# Fitting a minibinder around a phenylalanine on a bacterial cupin

A phenylalanine sits in a loop of this bacterial cupin domain-containing protein, with a proline close by on either side. It offers an aromatic ring to the helices of a 69-residue minibinder. Every structure and every change in binding described here comes from computation, with nothing measured at the bench.

Target sequence: MEVLVMITADEIINLMGLKPLFPEGGYYVETYRSPMVLDGRQINLEEGDVRELFSAIYYLLAGRRVSRLHRLRSDEIYHLYLGGPLRMLLLYPDGIGEVITLGVDLAIGQRPQVLVPAGVWQGSWLEGGVDFAFMGTTMAPAYNPDDFELAEREKMVYEYPQFEVIINRLT

Starting binder: QVDPDDLKDLFAKLKKIVEKYKDDEDPEDAEFALFEAIEEFRKGQGKKSADFQDLLQEIYSYFLELARQ

Backbone model:
Amino acid sequence: MEVLVMITADEIINLMGLKPLFPEGGYYVETYRSPMVLDGRQINLEEGDVRELFSAIYYLLAGRRVSRLHRLRSDEIYHLYLGGPLRMLLLYPDGIGEVITLGVDLAIGQRPQVLVPAGVWQGSWLEGGVDFAFMGTTMAPAYNPDDFELAEREKMVYEYPQFEVIINRLT
Amino acid sequence: QVDPDDLKDLFAKLKKIVEKYKDDEDPEDAEFALFEAIEEFRKGQGKKSADFQDLLQEIYSYFLELARQ
């Protein structure tokens, strides 16, 4: 039996039913949203606001596309499934940041699982020669568009000047 | 909610982008142009509901499909 096929980003999009994600970038589909709910008071929201316990998506980044620099009010865990590596910029509240790699080459320090804590700015991209990164993410509490904040270039460069080049790529 | 005239103007702009890039050999060029136009529109409308975000995603998906035909 001959089994030698390199799946493409377009094939993944079609097979998994992925849709463009705007304004973040890339492609996604939500695979689960917990029917359990949290009272907003338990998670620093207004009384009467609720959030589902967690949600999960498939996410794909391909080619020159980026996940634009943004932050959320929930923890988000990334799991790489195929392709990569994915480069990620994380920017912390105290002007501190780092570039990490979501990837499967453990011997050189890559990790296929990454936590992005609530309130941390995040953005990601692919280096030249990488066709795609296909991953899953889980957010707890579940994703809510009211919590999504897209970064503004000028403000971010002011606060994190050491990352200006990467910020410009991700804004 | 979104002014219908604003939405009509957006659609006209996106149609022009699709036409402008119809013979471009790099499909990502049209994609970047469509993305930027919709992002400019989003910024002009300010923060909106989850329904607004869903609308923009459907518009983006629709014009991406047109650009790839």
């Amino acid at each position: 039996m001959e089994v030698l096929v390199m799946i493409t980003a377009d094939e993944i999009i079609n097979l998994m039913g992925l849709k463009p994600l705007f304004p973040e970038g890339g492609y996604y589909v939500e695979t689960y949203r917990s029917p359990m709910v949290l009272d907003g008071r338990q998670i620093n929201l207004e009384e009467g606001d609720v959030r589902e316990l967690f949600s999960a998506i498939y996410y794909l980044l391909a080619g020159r596309r980026v996940s634009r620099l943004h932050r959320l009010r929930s923890d988000e865990i990334y799991h790489l499934y195929l392709g990569g590596p994915l480069r990620m910029l994380l920017l912390y509240p105290d002007g501190i940041g780092e570039v990490i790699t979501l990837g499967v080459d453990l011997a050189i320090g890559q990790r296929p699982q990454v936590l992005v804590p609530a309130g941390v700015w995040q953005g990601s991209w692919l280096e030249g020669g990488v066709d795609f990164a296909f991953m899953g993410t889980t957010m707890a509490p579940a994703y809510n568009p009211d919590d999504f904040e897209l970064a503004e270039r000028e403000k971010m460069v002011y606060e994190y000047p050491q990352f200006e080049v990467i910020i410009n790529r991700l804004t | 909610q979104v002014d219908p005239d604003d939405l009509k103007d957006l659609f006209a702009k996106l149609k022009k982008i699709v036409e402008k890039y119809k013979d471009d050999e790099d499909p990502e060029d049209a994609e970047f142009a469509l993305f930027e136009a919709i992002e400019e529109f989003r910024k002009g409308q300010g923060k909106k509901s989850a329904d607004f975000q869903d609308l923009l995603q459907e518009i983006y998906s629709y014009f991406l499909e047109l650009a790839r035909q």

The phenylalanine is the target's F22, flanked by P20, L21 and P23. At the outset, the binder's second and third helices meet this stretch, while acidic binder residues pair with the target's R64, R65 and R68. Changes always refer to the binder, and each design is compared with the parent sequence, the best one so far.

## Design 1: D29Q, Q57W and L64I

With D29Q, Q57W and L64I in place, the binder is predicted to underperform the parent sequence. Previously, D29 forms a salt bridge with the target's R64, Q57 hydrogen-bonds to its Y28, and the binder's L64 rests on its P20. The variant has no reliable pose, so lost charge, added bulk and altered branching all remain possible causes.

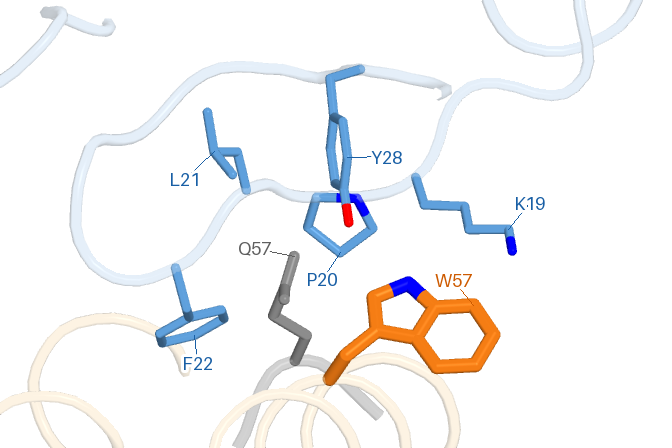
Q57W near the target's P20, F22 and Y28, with the old side chain gray, the new one orange and target residues blue. Each close-up shows one of several predicted models, with close polar atoms joined by dashes; a bond that most other predictions lack is treated as absent in the text.

## Design 2: E39L

Swapping in E39L is expected to make a stronger binder. On the second helix, E39 lies against the target's F22 and R68 and forms a salt bridge with the arginine. Leucine gives up the bridge but still touches both residues. In this setting, a nonpolar neighbor for the ring may be worth more than the ion pair. E39L is carried forward.

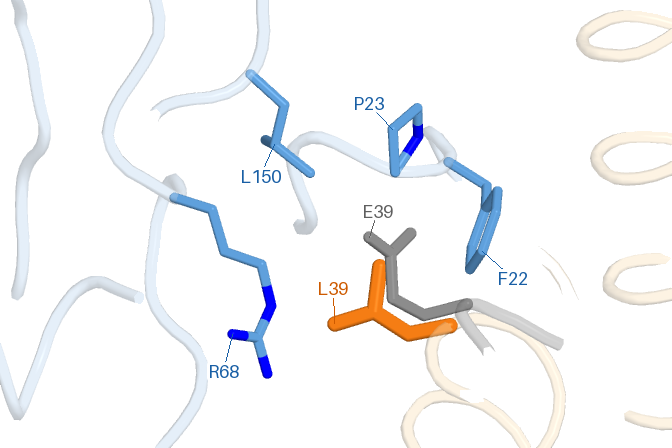
E39L beside the target's F22, P23, R68 and L150.

## Design 3: F35Q, Q57F and Y60M

The predicted verdict on F35Q, Q57F and Y60M is a large loss. In the parent sequence, F35 covers the target's F22, P23, G25 and R68, and Y60 lies against its P20 and F22. Q57 now hydrogen-bonds to the backbone of P20 and F22. The changes remove both aromatic rings and the amide together, and no dependable pose emerges to apportion the damage.

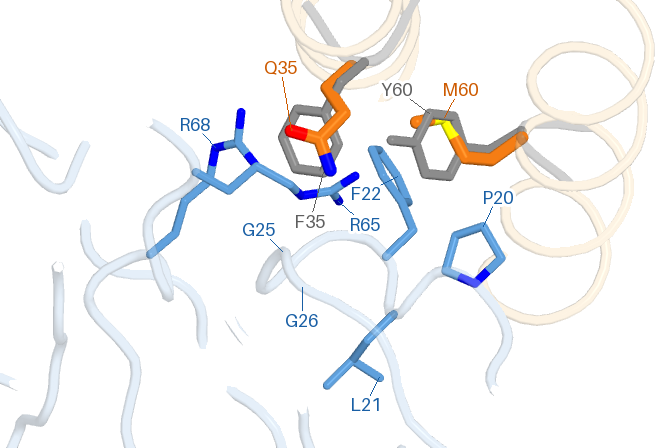
F35Q and Y60M around the target's P20, F22 and R68.

## Design 4: D26Q, A50M and Y60R

Modelled binding after D26Q, A50M and Y60R is much weaker. Beforehand, D26 pairs with the target's R64, A50 touches its P145, and Y60 covers its P20 and F22. Arginine at 60 would bring a charge onto a nonpolar patch, but that is only one candidate explanation, since the variant's placement is uncertain.

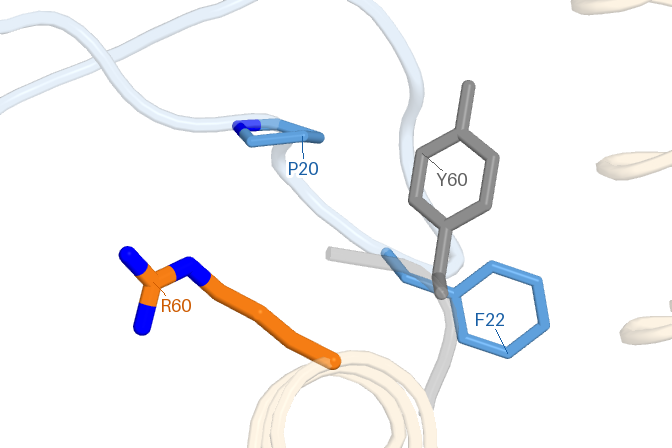
Y60R, overlaid on the earlier design's pose, beside the target's P20 and F22.

## Design 5: L39A, Q53Y and S61T

Carrying L39A, Q53Y and S61T, the binder appears in the model to fall short of the parent sequence. L39 contacts the target's F22 and R68, whereas Q53 and S61 only graze its P23 and P20, respectively. Alanine could leave a gap, or the larger replacements could crowd the site. Without a trustworthy pose, the question stays open.

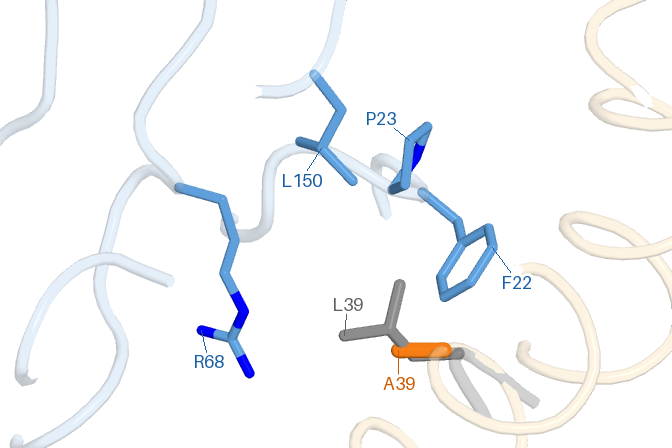
L39A near the target's F22, P23 and R68.

## Design 6: L39Y

Introducing L39Y is predicted to leave a weaker binder. Tyrosine keeps leucine's contact with the target's F22 and reaches P23 and L150, but no longer lies against the target's R68. These contacts do not readily explain the decline. Touching more of the target is evidently no guarantee of a better fit.

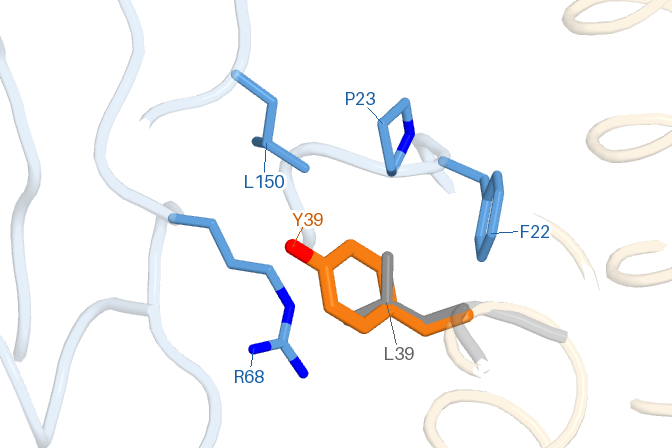
L39Y among the target's F22, P23, R68 and L150.

## Design 7: R42Q, Q57M and Y60E

For R42Q, Q57M and Y60E, the computed result is a steep loss. In the parent sequence, R42 leans on the target's F22 and P23, Q57 bonds to the backbone there, and Y60 covers P20 and F22. Methionine cannot reproduce the amide's hydrogen bonds, and glutamate is a poor partner for nonpolar rings. Either could matter, though the variant settles into no credible pose.

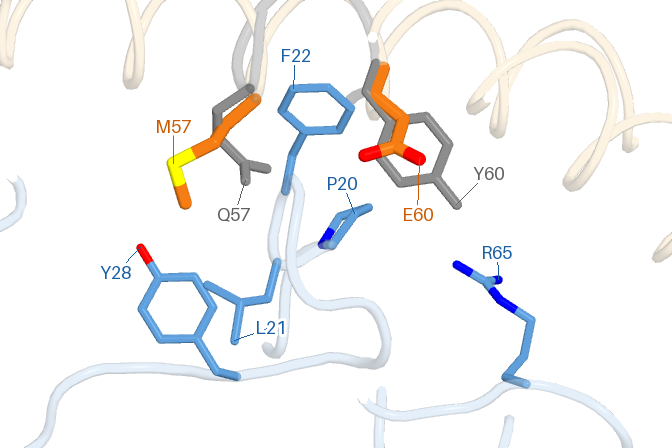
Q57M and Y60E near the target's P20, L21 and F22.

## Design 8: E28V

Predicted binding after E28V is stronger. Near the start of the second helix, E28 forms salt bridges with the target's R64 and R65 and a hydrogen bond to the R64 backbone. Valine simply rests against both arginines, whose long side chains offer nonpolar surface as well as charge.

Nearby, the binder's D26 switches partners from R64 to R65, and its E31 loses a hydrogen bond to the target's Y27 and its packing against R65. The binder's L39 picks up the target's L150. The gain may reflect this resettling as much as valine itself. E28V joins the parent sequence.

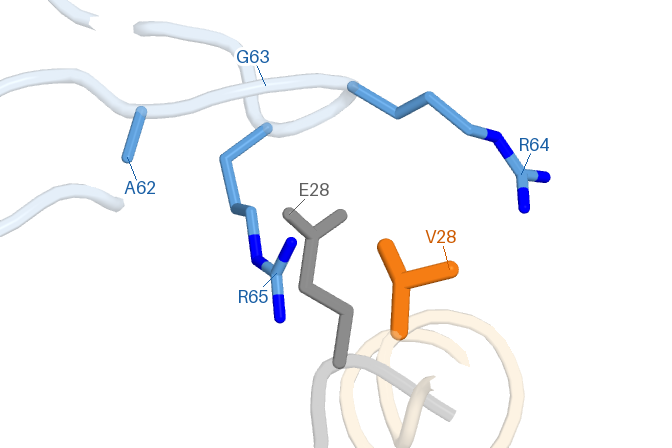
E28V against the target's R64 and R65.

## Design 9: Q53H, Q57N and R68K

With Q53H, Q57N and R68K, the binder is expected to trail the parent sequence. Position 53 goes from no lasting contact to brushing the target's P145. The shorter N57 keeps a bond to the target's F22 backbone but loses the one to P20. The binder's K68 trades arginine's salt bridge with the target's D10 for a hydrogen bond to Y27. Reduced reach at 57 is a plausible cause, though not an isolated one.

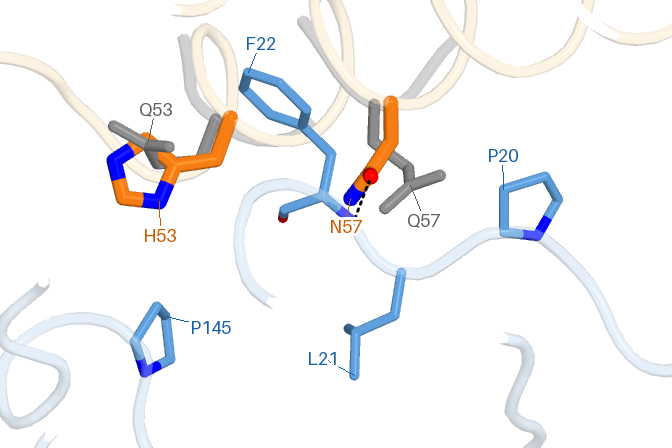
Q57N and Q53H with the target's P20, F22 and P145.

## Design 10: V28E, L64V and R68K

Swapping in V28E, L64V and R68K should, by prediction, leave a binder about as good as the parent sequence. E28 recovers its salt bridges with the target's R64 and R65. The binder's V64 touches the target's P20 as leucine does, while its K68 loses the bridge to D10 and only skims Y27. Since valine is favored at 28 when changed alone, the other changes may offset the reversal. The parent sequence stays.

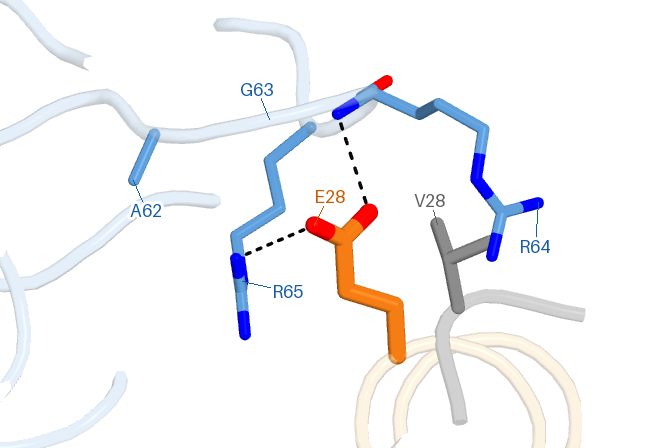
V28E beside the target's G63, R64 and R65.

## Design 11: F32E, L39E and Q53H

The modelled verdict on F32E, L39E and Q53H is a gain. F32 hardly reaches the target's R64 and R68, whereas E32 forms a salt bridge with the latter. H53 settles on the target's P145, where glutamine has no steady partner. E39 loses leucine's hold on the target's L150, but the binder's F35 takes up that contact.

Glutamate's return at 39 need not be helpful in itself, because the new contacts could outweigh a cost there. All three changes are kept.

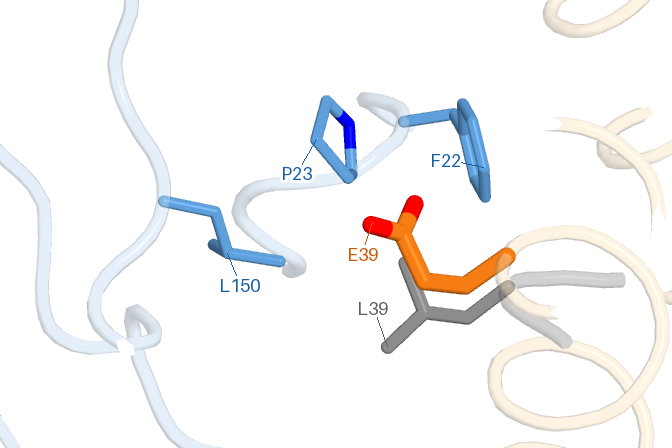
L39E near the target's F22, P23 and L150.

## Design 12: I38M, Y60L and L64M

Computed binding after I38M, Y60L and L64M is far weaker. The methionines preserve their predecessors' contacts, with the target's F22 and P20 respectively. L60 still touches both but loses L21. Farther off, the binder's V28 leaves the target's R64 and R65, and new polar contacts from its E31 and E39 do not make up for the losses. Tyrosine's broad ring may seat the helix better than leucine, although Y60 is not changed alone.

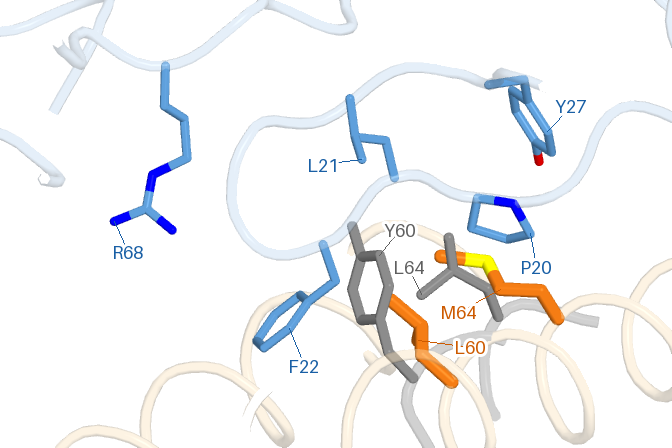
Y60L and L64M along the target's P20, L21 and F22.

## Design 13: D29N, E39Y and R68K

With D29N, E39Y and R68K in place, the binder is predicted to outbind the parent sequence. N29 hydrogen-bonds to the target's R64, where aspartate by now has no stable contact. Y39 lies against the target's F22, P23 and L150, which glutamate only grazes. The binder's K68 keeps a bond to Y27 but loses D10, and the salt bridges from the binder's D26 and E32 also go.

Tyrosine here replaces glutamate, so this result is compatible with its earlier loss to leucine. The three changes pass together into the parent sequence.

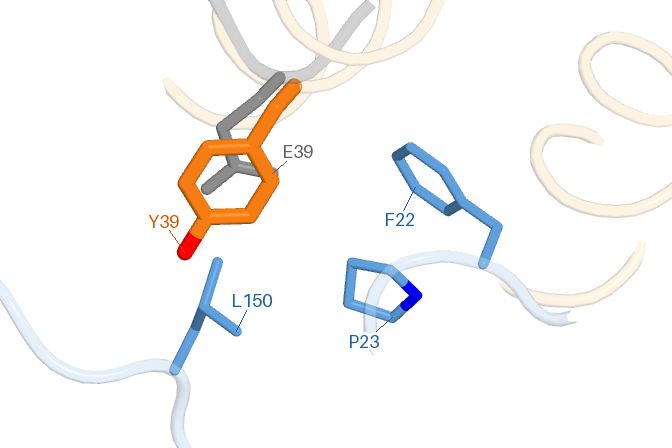
E39Y with the target's F22, P23 and L150.

## Design 14: Q57L

Substituting Q57L is expected to leave a much weaker binder. From the third helix, Q57 rests on the target's F22 and hydrogen-bonds to its backbone. Leucine makes only glancing contact with P20, F22 and Y28, and the binder's Y60 loses the target's L21. This lone change suggests that the amide anchors the helix, satisfying a polar backbone group amid nonpolar side chains. That reading fits every earlier replacement of Q57.

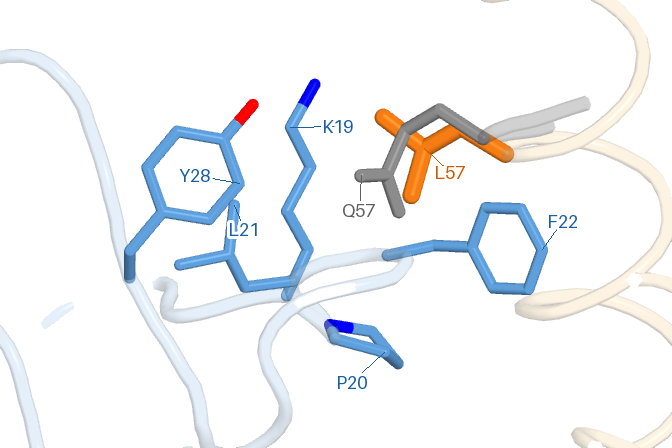
Q57L near the target's P20, F22 and Y28.

## Design 15: R42K, S61V and L64V

For R42K, S61V and L64V, the prediction is a gain. Position 42 stays marginal, brushing the target's F22 in place of P23 and F148. V61 extends serine's contact with the target's P20 to K19, and the binder's V64 remains on P20. Its F35 also regains the target's L150, while Y39 lets go of P23. Compact nonpolar side chains plausibly suit the proline ring, though credit cannot be divided. All three are retained.

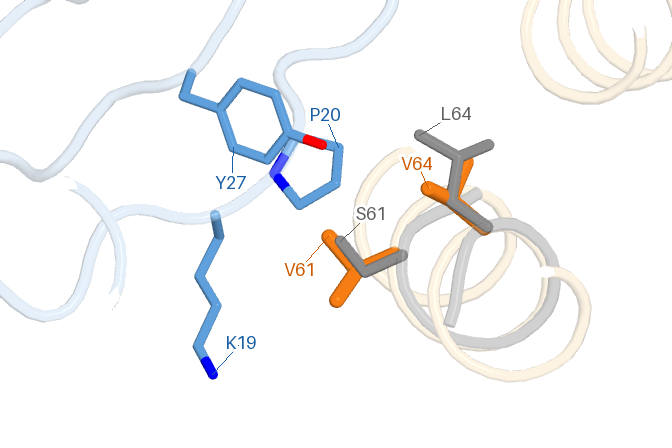
S61V and L64V beside the target's K19 and P20.

## Design 16: E31Q

Binding after E31Q is predicted to be weaker. On the second helix, E31 forms a salt bridge with the target's R65. The similarly sized glutamine hydrogen-bonds to R65 and Y27, while the binder's K68 loses its own bond to Y27. Neutral hydrogen bonds appear to be an inadequate substitute for charge here.

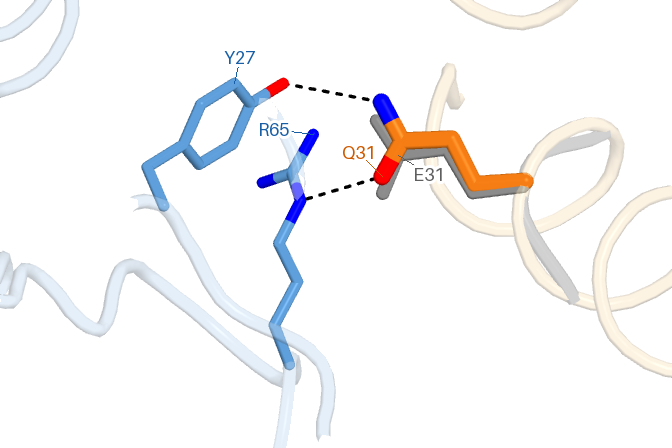
E31Q with the target's Y27 and R65.

## Design 17: V28L, E32Q and F35L

Given V28L, E32Q and F35L, the binder is modelled as underperforming the parent sequence. L28 keeps valine's contacts with the target's R64 and R65, but the neighboring N29 loses its hydrogen bond. Q32 gives up a faint contact with the target's R68. L35 still meets the target's F22, P23 and R68 but misses L150. The smaller side chain at 35 or the larger one at 28 could be responsible.

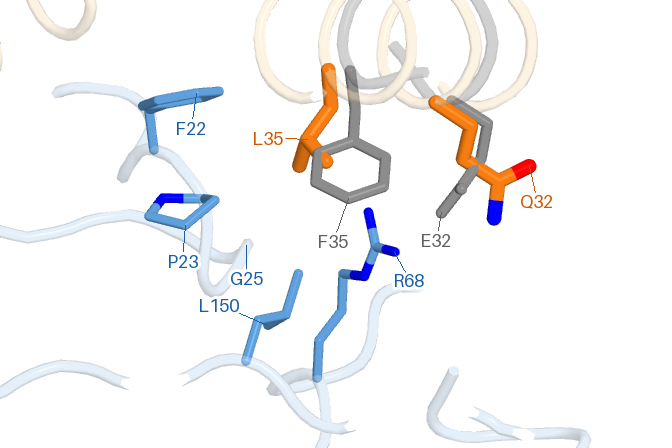
F35L and E32Q near the target's F22, R68 and L150.

## What the target asks of a binder

Design 15 is the best overall, with a confidently modelled interface and far better predicted binding than the start. It carries E28V, D29N, F32E, E39Y, R42K, Q53H, S61V, L64V and R68K.

Final binder: QVDPDDLKDLFAKLKKIVEKYKDDEDPVNAEEALFEAIYEFKKGQGKKSADFHDLLQEIYVYFVELAKQ

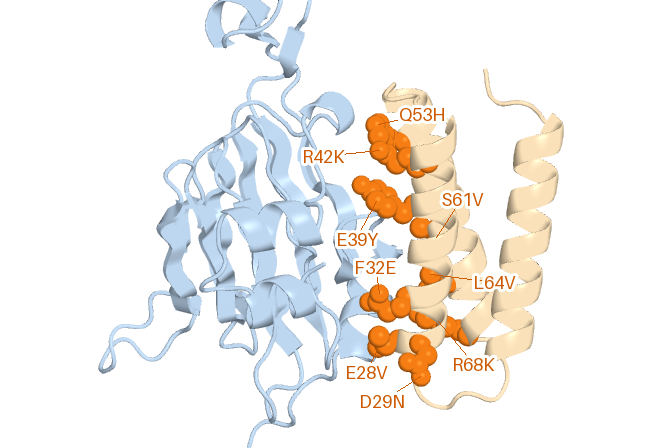
The final complex, with the target pale blue, the binder pale orange and side chains that differ from the start as orange spheres.

The predictions favor enclosing the target's F22 with the binder's F35, I38, L56 and Y60, and keeping glutamine at 57 to bond with the P20 and F22 backbone. Position 39 also adjoins the ring. Leucine wins the direct comparisons there, while the final tyrosine arrives alongside other changes. Valines at 61 and 64 suit the target's P20, and H53 meets its P145, although none is tested alone.

At the target's R64 and R65, the favored arrangement is mixed: valine at 28 for packing, glutamate at 31 for a salt bridge, and D26 and N29 as partners for R64. The binder's K68 adds a hydrogen bond to the target's Y27.

The clearest things to avoid are losing the amide at 57 and neutralizing E31. Every design that replaces F35 or Y60 also loses predicted binding, though always with other changes present. Extra salt bridges are no sure benefit, since this site appears to reward charge at particular positions and close nonpolar contact around its phenylalanine.